# Tuning a nanobody against a LuxR family regulator

The starting design was a nanobody (VHH) set against a patch of strands and loops on a LuxR family transcriptional regulator from Actinomycetes. The target sequence may represent a single domain of that protein.

Target sequence: MESVSLTSLAEEQLKAARAAHSGRASHTLHGGHTHELRQTVVALLAGHELSEHDSPGQASLQVLQGHVHLTAGDAGWDGKTGDYVVIPPQRHSLQAVDDSVVLLTVFKSLPSV

Starting nanobody: EVQLVESGGGLVQPGGSLRLSCAASGFTSGLLFSSWVRQAPGKGLEWIGRILVGDKTYYNPSLKSLVTISRDNSKNTLYLQMNSLRAEDTATYYCAKPAPGTIYKLRSPSGLDYWGQGTTVTVSS

Structure prediction before any mutation:
């Protein structure tokens, strides 16, 4: 049994993003190549973005704090603290309108042995 | 309370130019995700364009050469610059925004929840 405060982790990730020249920081909360469920906390400073080139499978995004915009195909979504969205299986991008932290949850089938 | 107020409409001669303004108040997103839409008398809504994060703009392809969308965040004001106006550009012009947390279409009036009262542009001799 493992636990972490998402509120505390979000603040830590924002500090890390401010120190990074990329304006981004991430922390794997749960997952790895042996897990189908993968959860990552991502911090983005205002004006920075994260792009996805390939579909990650089934995914969702929760805004832990801040304000983000998700674009996927011809659809747009404007999400704030506490908002949640199912990410469609299309190429998408996430932009931070304000300094933001999100929880990205991905289900990805493991390869057959 | 949220509010969108358009201004700058009026009578203009064919070939003329006009800049419309949309003042936004009460929105935590400010001017982002705002669209310009128009409605000619007796016609349906026609989406003109939209502004997104980083001042990325999308335009209706049929109007792209005639219009420019911009903003001034210090005044919380969105602009629509229109050039080479024709009689068919006579319409009521609106600014509109999606509600936070909703899904909308980037290149259409779908998903727009907040609307201004409109400003009327008349193009005639």

Residues are numbered sequentially along each chain, not by an antibody scheme. All three binding loops reached the target. In CDR1, Thr28 hydrogen-bonded to target Lys80, Leu32 rested against target Val97, and Phe33 covered target His69 and Asp78. In CDR2, Leu52 and Val53 met target His69 and Gln95, respectively.

CDR3 made backbone-to-backbone hydrogen bonds from Gly101, Tyr104 and Leu106 to target Asp78, Gly76 and Asp74, respectively. Its Tyr104 also hydrogen-bonded to target His69, Pro100 leaned on target Lys80, and Arg107 formed a salt bridge with target Asp74.

Every structure and binding effect described here was computed by a predictive model, not measured. Each round mutated the best design so far, called the parent, and was judged against it.

## Round 1: L32I

L32I left predicted affinity about the same. Binder Leu32 had touched target Val97, whereas isoleucine found no steady partner, which suggests that this hydrophobic contact contributed little. The starting design remained the parent.

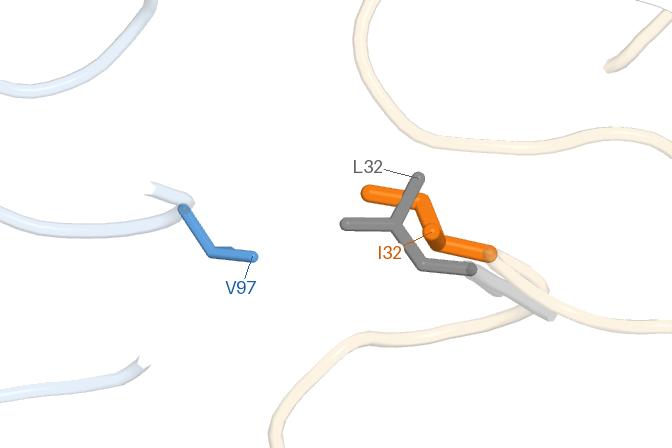
L32I is shown beside target Val97, with the old side chain in gray, the new one in orange and the target in blue. In every panel, a dashed line is a polar contact in that particular model; the description keeps to bonds found in a majority of the models.

## Round 2: G54L

G54L was predicted to make little difference to binding. The CDR2 glycine had made no lasting contact, while leucine reached target Gly47 and Glu49. Covering this extra surface was evidently not enough in the starting design, and the mutation was not kept.

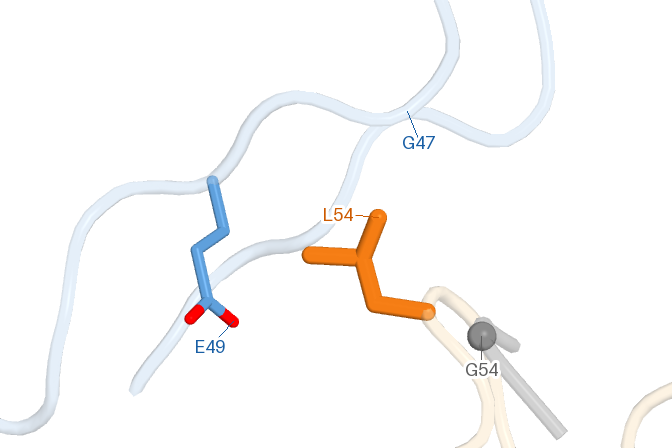
G54L is shown with target Gly47 and Glu49.

## Round 3: S29Y/L52D/G54L

With S29Y/L52D/G54L, predicted affinity rose sharply. In CDR2, Leu52 had lain against target His69, and Asp52 instead contacted and hydrogen-bonded to target Gln95, whose amide is a natural partner for a carboxylate. Binder Leu54 met target Glu49, and the neighboring binder Val53 gained contact with target Val97. In CDR1, Ser29 had grazed target His67, while Tyr29 had no steady contact.

The remodeled CDR2 plausibly explains the gain, but no single mutation can be credited. All three were carried forward in the new parent.

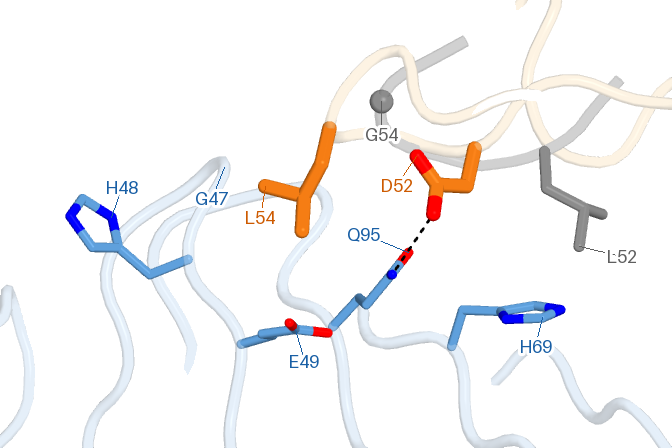
L52D and G54L are shown with target Gly47, His48, Glu49, His69 and Gln95.

## Round 4: L106H

L106H was predicted to impair binding severely. In CDR3, Leu106 had nestled against target Thr71, Asp74, Ala75 and Gly76 while holding its backbone hydrogen bond. The histidine variant could not be placed reliably, so its contacts are unknown. A rigid, polar ring may fit this surface less well than leucine. The parent was retained.

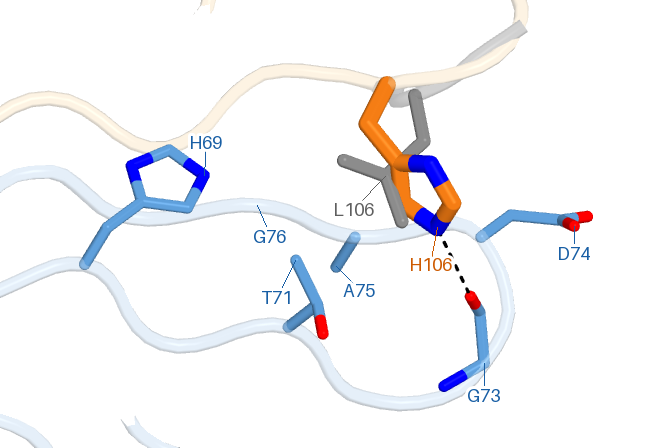
L106H is shown near target Thr71, Asp74, Ala75 and Gly76.

## Round 5: L106Y

Predicted affinity fell steeply with L106Y. Tyrosine preserved leucine's contacts and added hydrogen bonds to target His69 and Thr71. Elsewhere, binder Tyr29 and Ile103 picked up target Val97 and Trp77, respectively.

These contacts do not explain the loss, and they show that more interactions need not mean a better design. Together with histidine, tyrosine suggested that aromatic rings suit this position poorly. Leucine stayed.

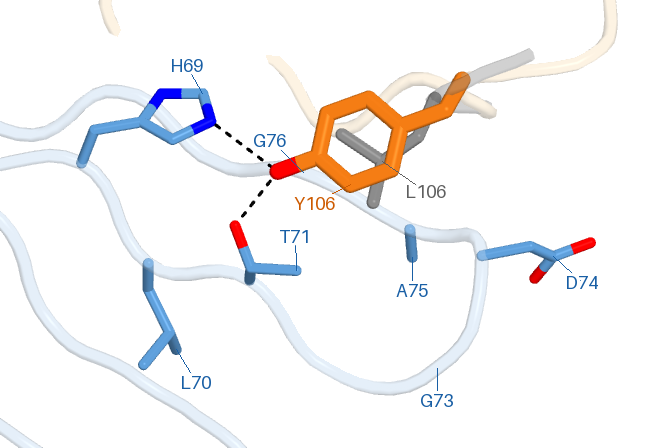
L106Y is shown with target His69, Thr71 and the stretch from Gly73 to Gly76.

## Round 6: L54S

L54S was predicted to impair binding. Binder Leu54 had pressed against target Glu49, but serine only skimmed target Gly47, Glu49 and Gln95. Binder Val53 also lost target Val97, although binder Tyr29 gained contacts with target Val97 and Asp98, including a hydrogen bond to the latter.

Leucine, neutral when introduced alone, appeared useful in this remodeled loop. The parent was unchanged.

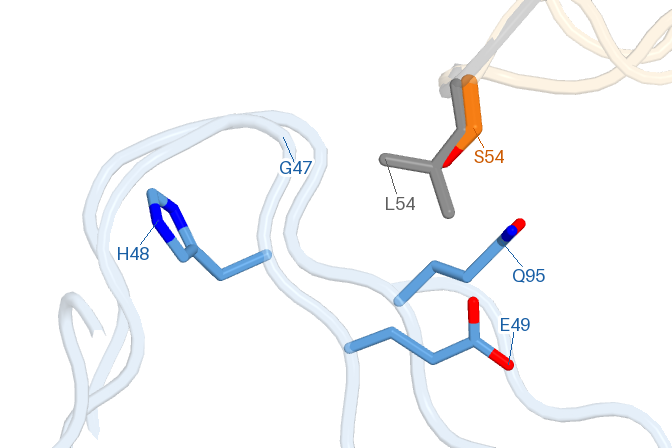
L54S is shown with target Gly47, His48, Glu49 and Gln95.

## Round 7: D52S/L54T/Y58N

D52S/L54T/Y58N brought a large fall in predicted affinity. Serine at binder position 52 lost aspartate's hydrogen bond and contact with target Gln95. Binder Thr54 still touched target Glu49, as leucine had, and neither tyrosine nor asparagine at binder position 58 engaged the target steadily.

The lost hydrogen bond is a likely contributor, though the three effects cannot be separated. None of the mutations was kept.

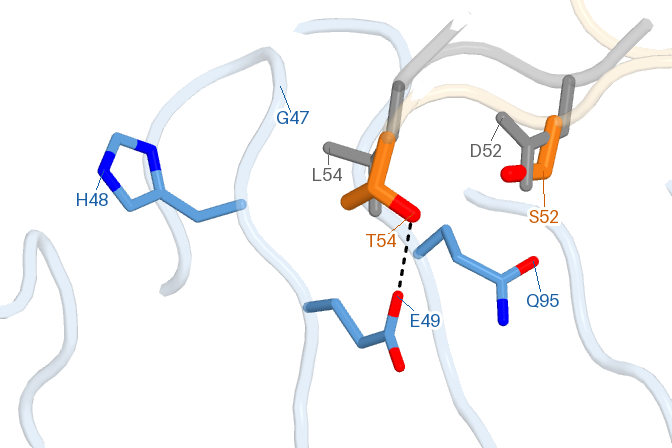
D52S and L54T are shown with target Gly47, His48, Glu49 and Gln95.

## Round 8: Y29R

Y29R was predicted to improve binding. Where the CDR1 tyrosine had lacked a steady partner, arginine lay along target Val97 and Asp98, hydrogen-bonding to the backbone of the first and forming a salt bridge with the second. Its long, positively charged side chain probably suited this acidic loop in both reach and charge. This design became the parent.

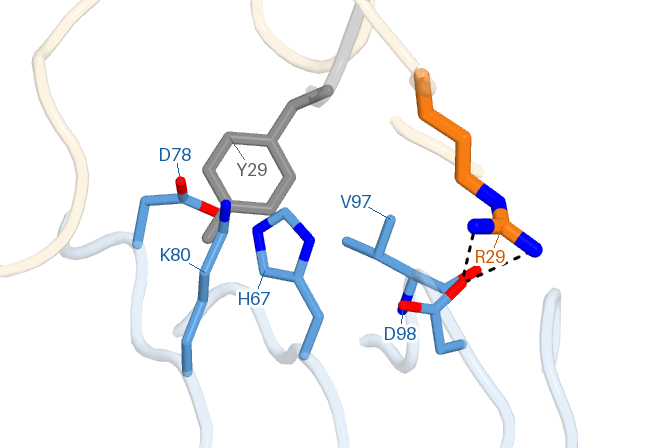
Y29R is shown with target His67, Asp78, Lys80, Val97 and Asp98.

## Round 9: I103Y

Predicted affinity held roughly steady with I103Y. In CDR3, Ile103 had only brushed target Ala75, Gly76 and Trp77, while the larger tyrosine settled against target Trp77 and Val85. The added hydrophobic contact brought no clear benefit, so isoleucine remained.

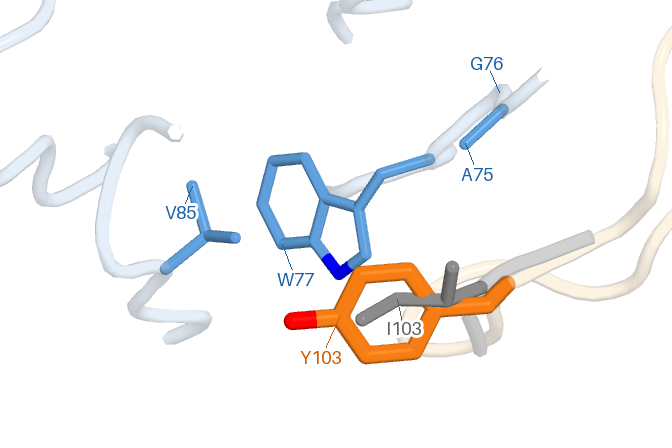
I103Y is shown with target Ala75, Gly76, Trp77 and Val85.

## Round 10: D52Y/V53L/I103L

The combination D52Y/V53L/I103L was predicted to impair binding greatly. In the parent, Asp52 and Val53 had both engaged target Gln95, and Ile103 had made only glancing contacts. The variant had no dependable binding arrangement. Enlarging two adjacent CDR2 residues may have crowded the area around target Gln95, but that remains conjecture. The parent was retained.

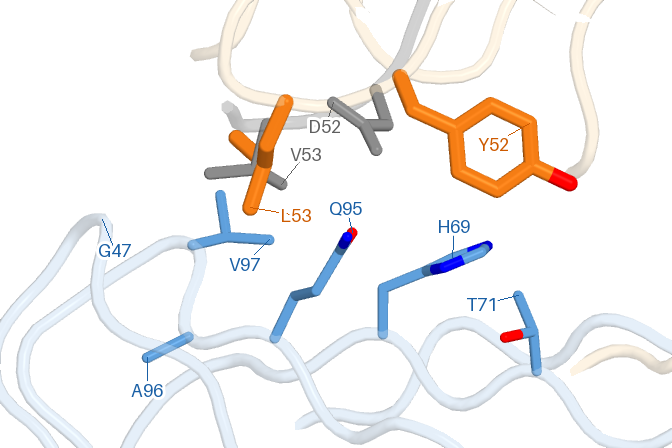
D52Y and V53L are shown near target His69, Thr71, Gln95 and Val97.

## Round 11: L54S

L54S, now made in the parent carrying Arg29, lowered predicted affinity. Here binder Leu54 had spanned target Gly47, Glu49 and Gln95, while serine scarcely reached the first and last of these. A salt bridge between binder Lys56 and target Glu49 also disappeared. Similar results in two parents suggested that serine was too small or too polar to replace leucine, which stayed.

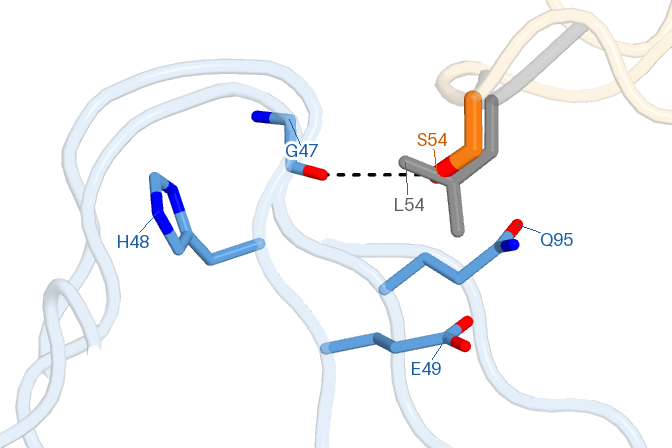
L54S is shown beside target Gly47, His48, Glu49 and Gln95.

## Round 12: D52L/L54R/Y104F

Predicted affinity dropped far below the parent's with D52L/L54R/Y104F. The mutations removed the binder carboxylate that partnered target Gln95, the leucine beside target Glu49, and the tyrosine hydroxyl that presumably bonded to target His69. No trustworthy placement emerged, so neither new contacts nor individual blame could be assigned. The variant was discarded.

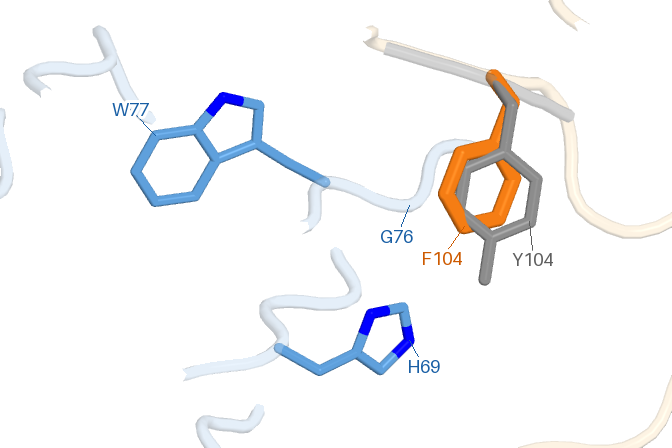
Y104F is shown with target His69, Gly76 and Trp77.

## Round 13: I103H

I103H was predicted to impair binding strongly. Histidine rested on target Trp77, which isoleucine had only grazed. In CDR2, Val53 gained contact with target Gly47 and a backbone hydrogen bond to target Gln95, while Leu54 lost target Gly47.

These shifts do not readily explain so large a loss. Since tyrosine had been tolerated here, histidine's particular polarity seems a likelier cause than its size. The parent stood.

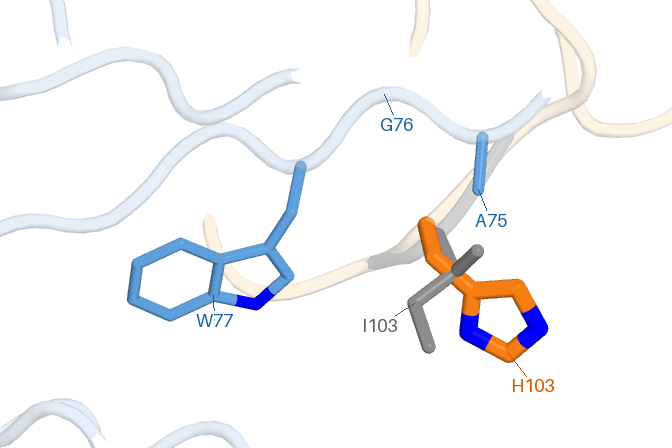
I103H is shown with target Ala75, Gly76 and Trp77.

## Round 14: L54Q

With L54Q, predicted affinity fell. Glutamine only lightly touched target Gly47, Glu49 and Gln95, where leucine had sat closely, and binder Lys56 lost its salt bridge to target Glu49. New contacts from binder Phe33 to target Gln95 and binder Val53 to target Gly47 apparently did not compensate.

Glutamine has ample length, so leucine's shape and nonpolar character probably mattered. The mutation was dropped.

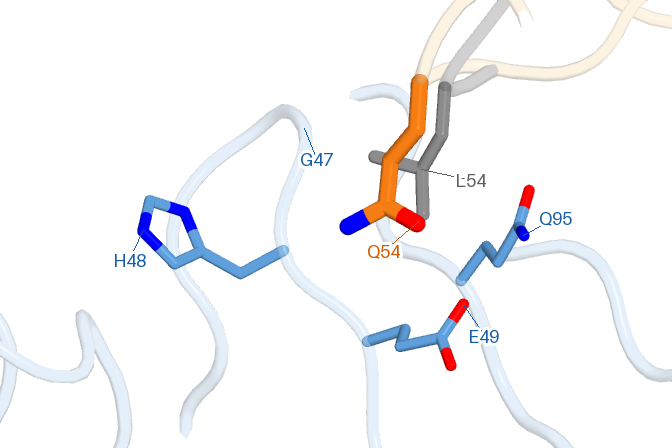
L54Q is shown with target Gly47, His48, Glu49 and Gln95.

## Round 15: V53E

V53E was predicted to impair binding. The CDR2 glutamate kept valine's contact with target Gln95, added a backbone hydrogen bond to it and reached target Gly47. However, binder Arg29 lost its salt bridge to target Asp98. That loss, or extra negative charge near an already acidic surface, may have outweighed the gains. Valine was retained.

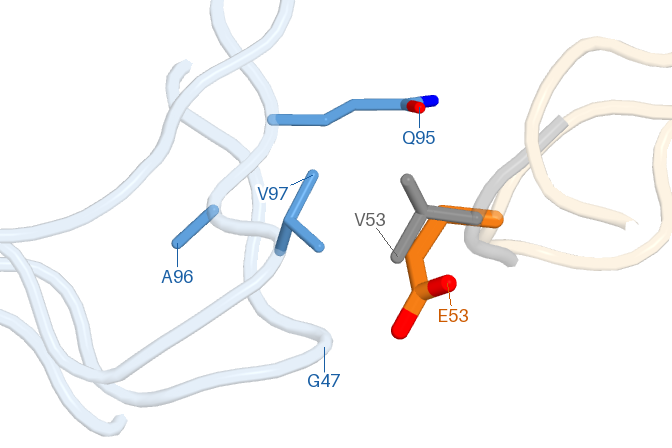
V53E is shown with target Gly47, Gln95, Ala96 and Val97.

## Round 16: P100W

Predicted affinity rose with P100W. The CDR3 proline had touched only target Lys80, whereas tryptophan spread across target His67, Asp78, Gly79 and Lys80. Its broad ring probably covered strand surface that proline could not reach.

Elsewhere, binder Arg29 gained target His67, and binder Val53 gained target His69 and a backbone hydrogen bond to target Gln95. Binder Tyr104 no longer lay against target His69, though their hydrogen bond survived. The mutation was kept.

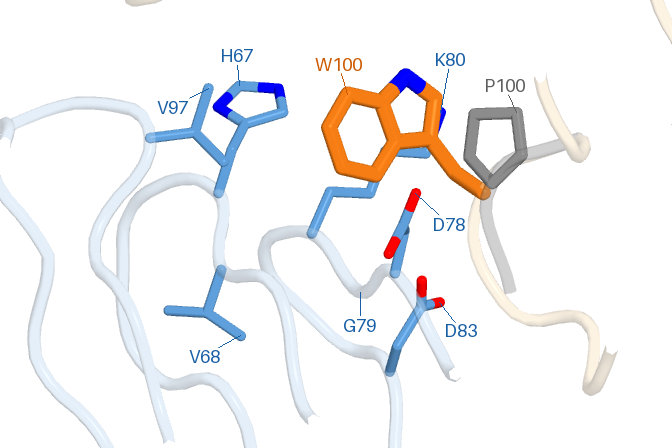
P100W is shown near target His67, Asp78, Gly79 and Lys80.

## The resulting design and what the target favors

The best design came from round 16 and carried S29R/L52D/G54L/P100W. Its predicted affinity was far above that of the start, and its interface was modeled with confidence.

Final nanobody: EVQLVESGGGLVQPGGSLRLSCAASGFTRGLLFSSWVRQAPGKGLEWIGRIDVLDKTYYNPSLKSLVTISRDNSKNTLYLQMNSLRAEDTATYYCAKPAWGTIYKLRSPSGLDYWGQGTTVTVSS

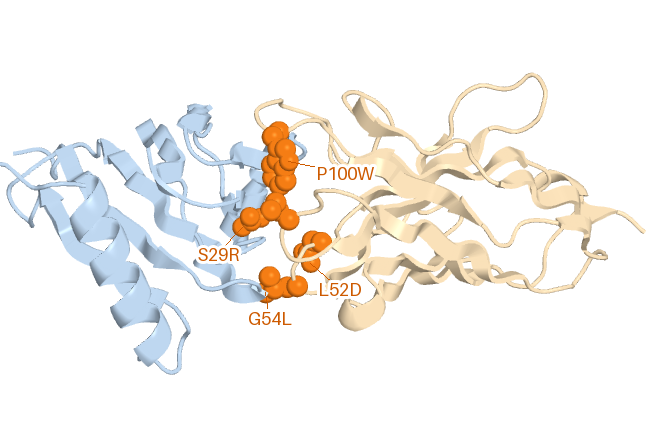
The whole final complex is shown with the target in pale blue, the binder in pale orange and the S29R/L52D/G54L/P100W side chains as orange spheres.

The predictions favored a CDR3 whose Gly101, Tyr104 and Leu106 paired with the target backbone at Asp78, Gly76 and Asp74. That loop did best with an aliphatic leucine at position 106 and a broad aromatic at 100. In CDR1, a long, positive side chain at 29 suited target Asp98.

In CDR2, the favored combination was Asp52 hydrogen-bonding to target Gln95, a compact nonpolar Val53, and Leu54 covering target Gly47, Glu49 and Gln95. Binder Lys56 supplied a positive partner for target Glu49.

On the binder, the predictions argued against histidine or tyrosine at 106, histidine at 103, serine or glutamine at 54, and glutamate at 53. Every combination that replaced binder Asp52 also fared much worse, although that change was never isolated. Added contacts alone were a poor guide, since several variants gained them while predicted affinity stayed level or fell.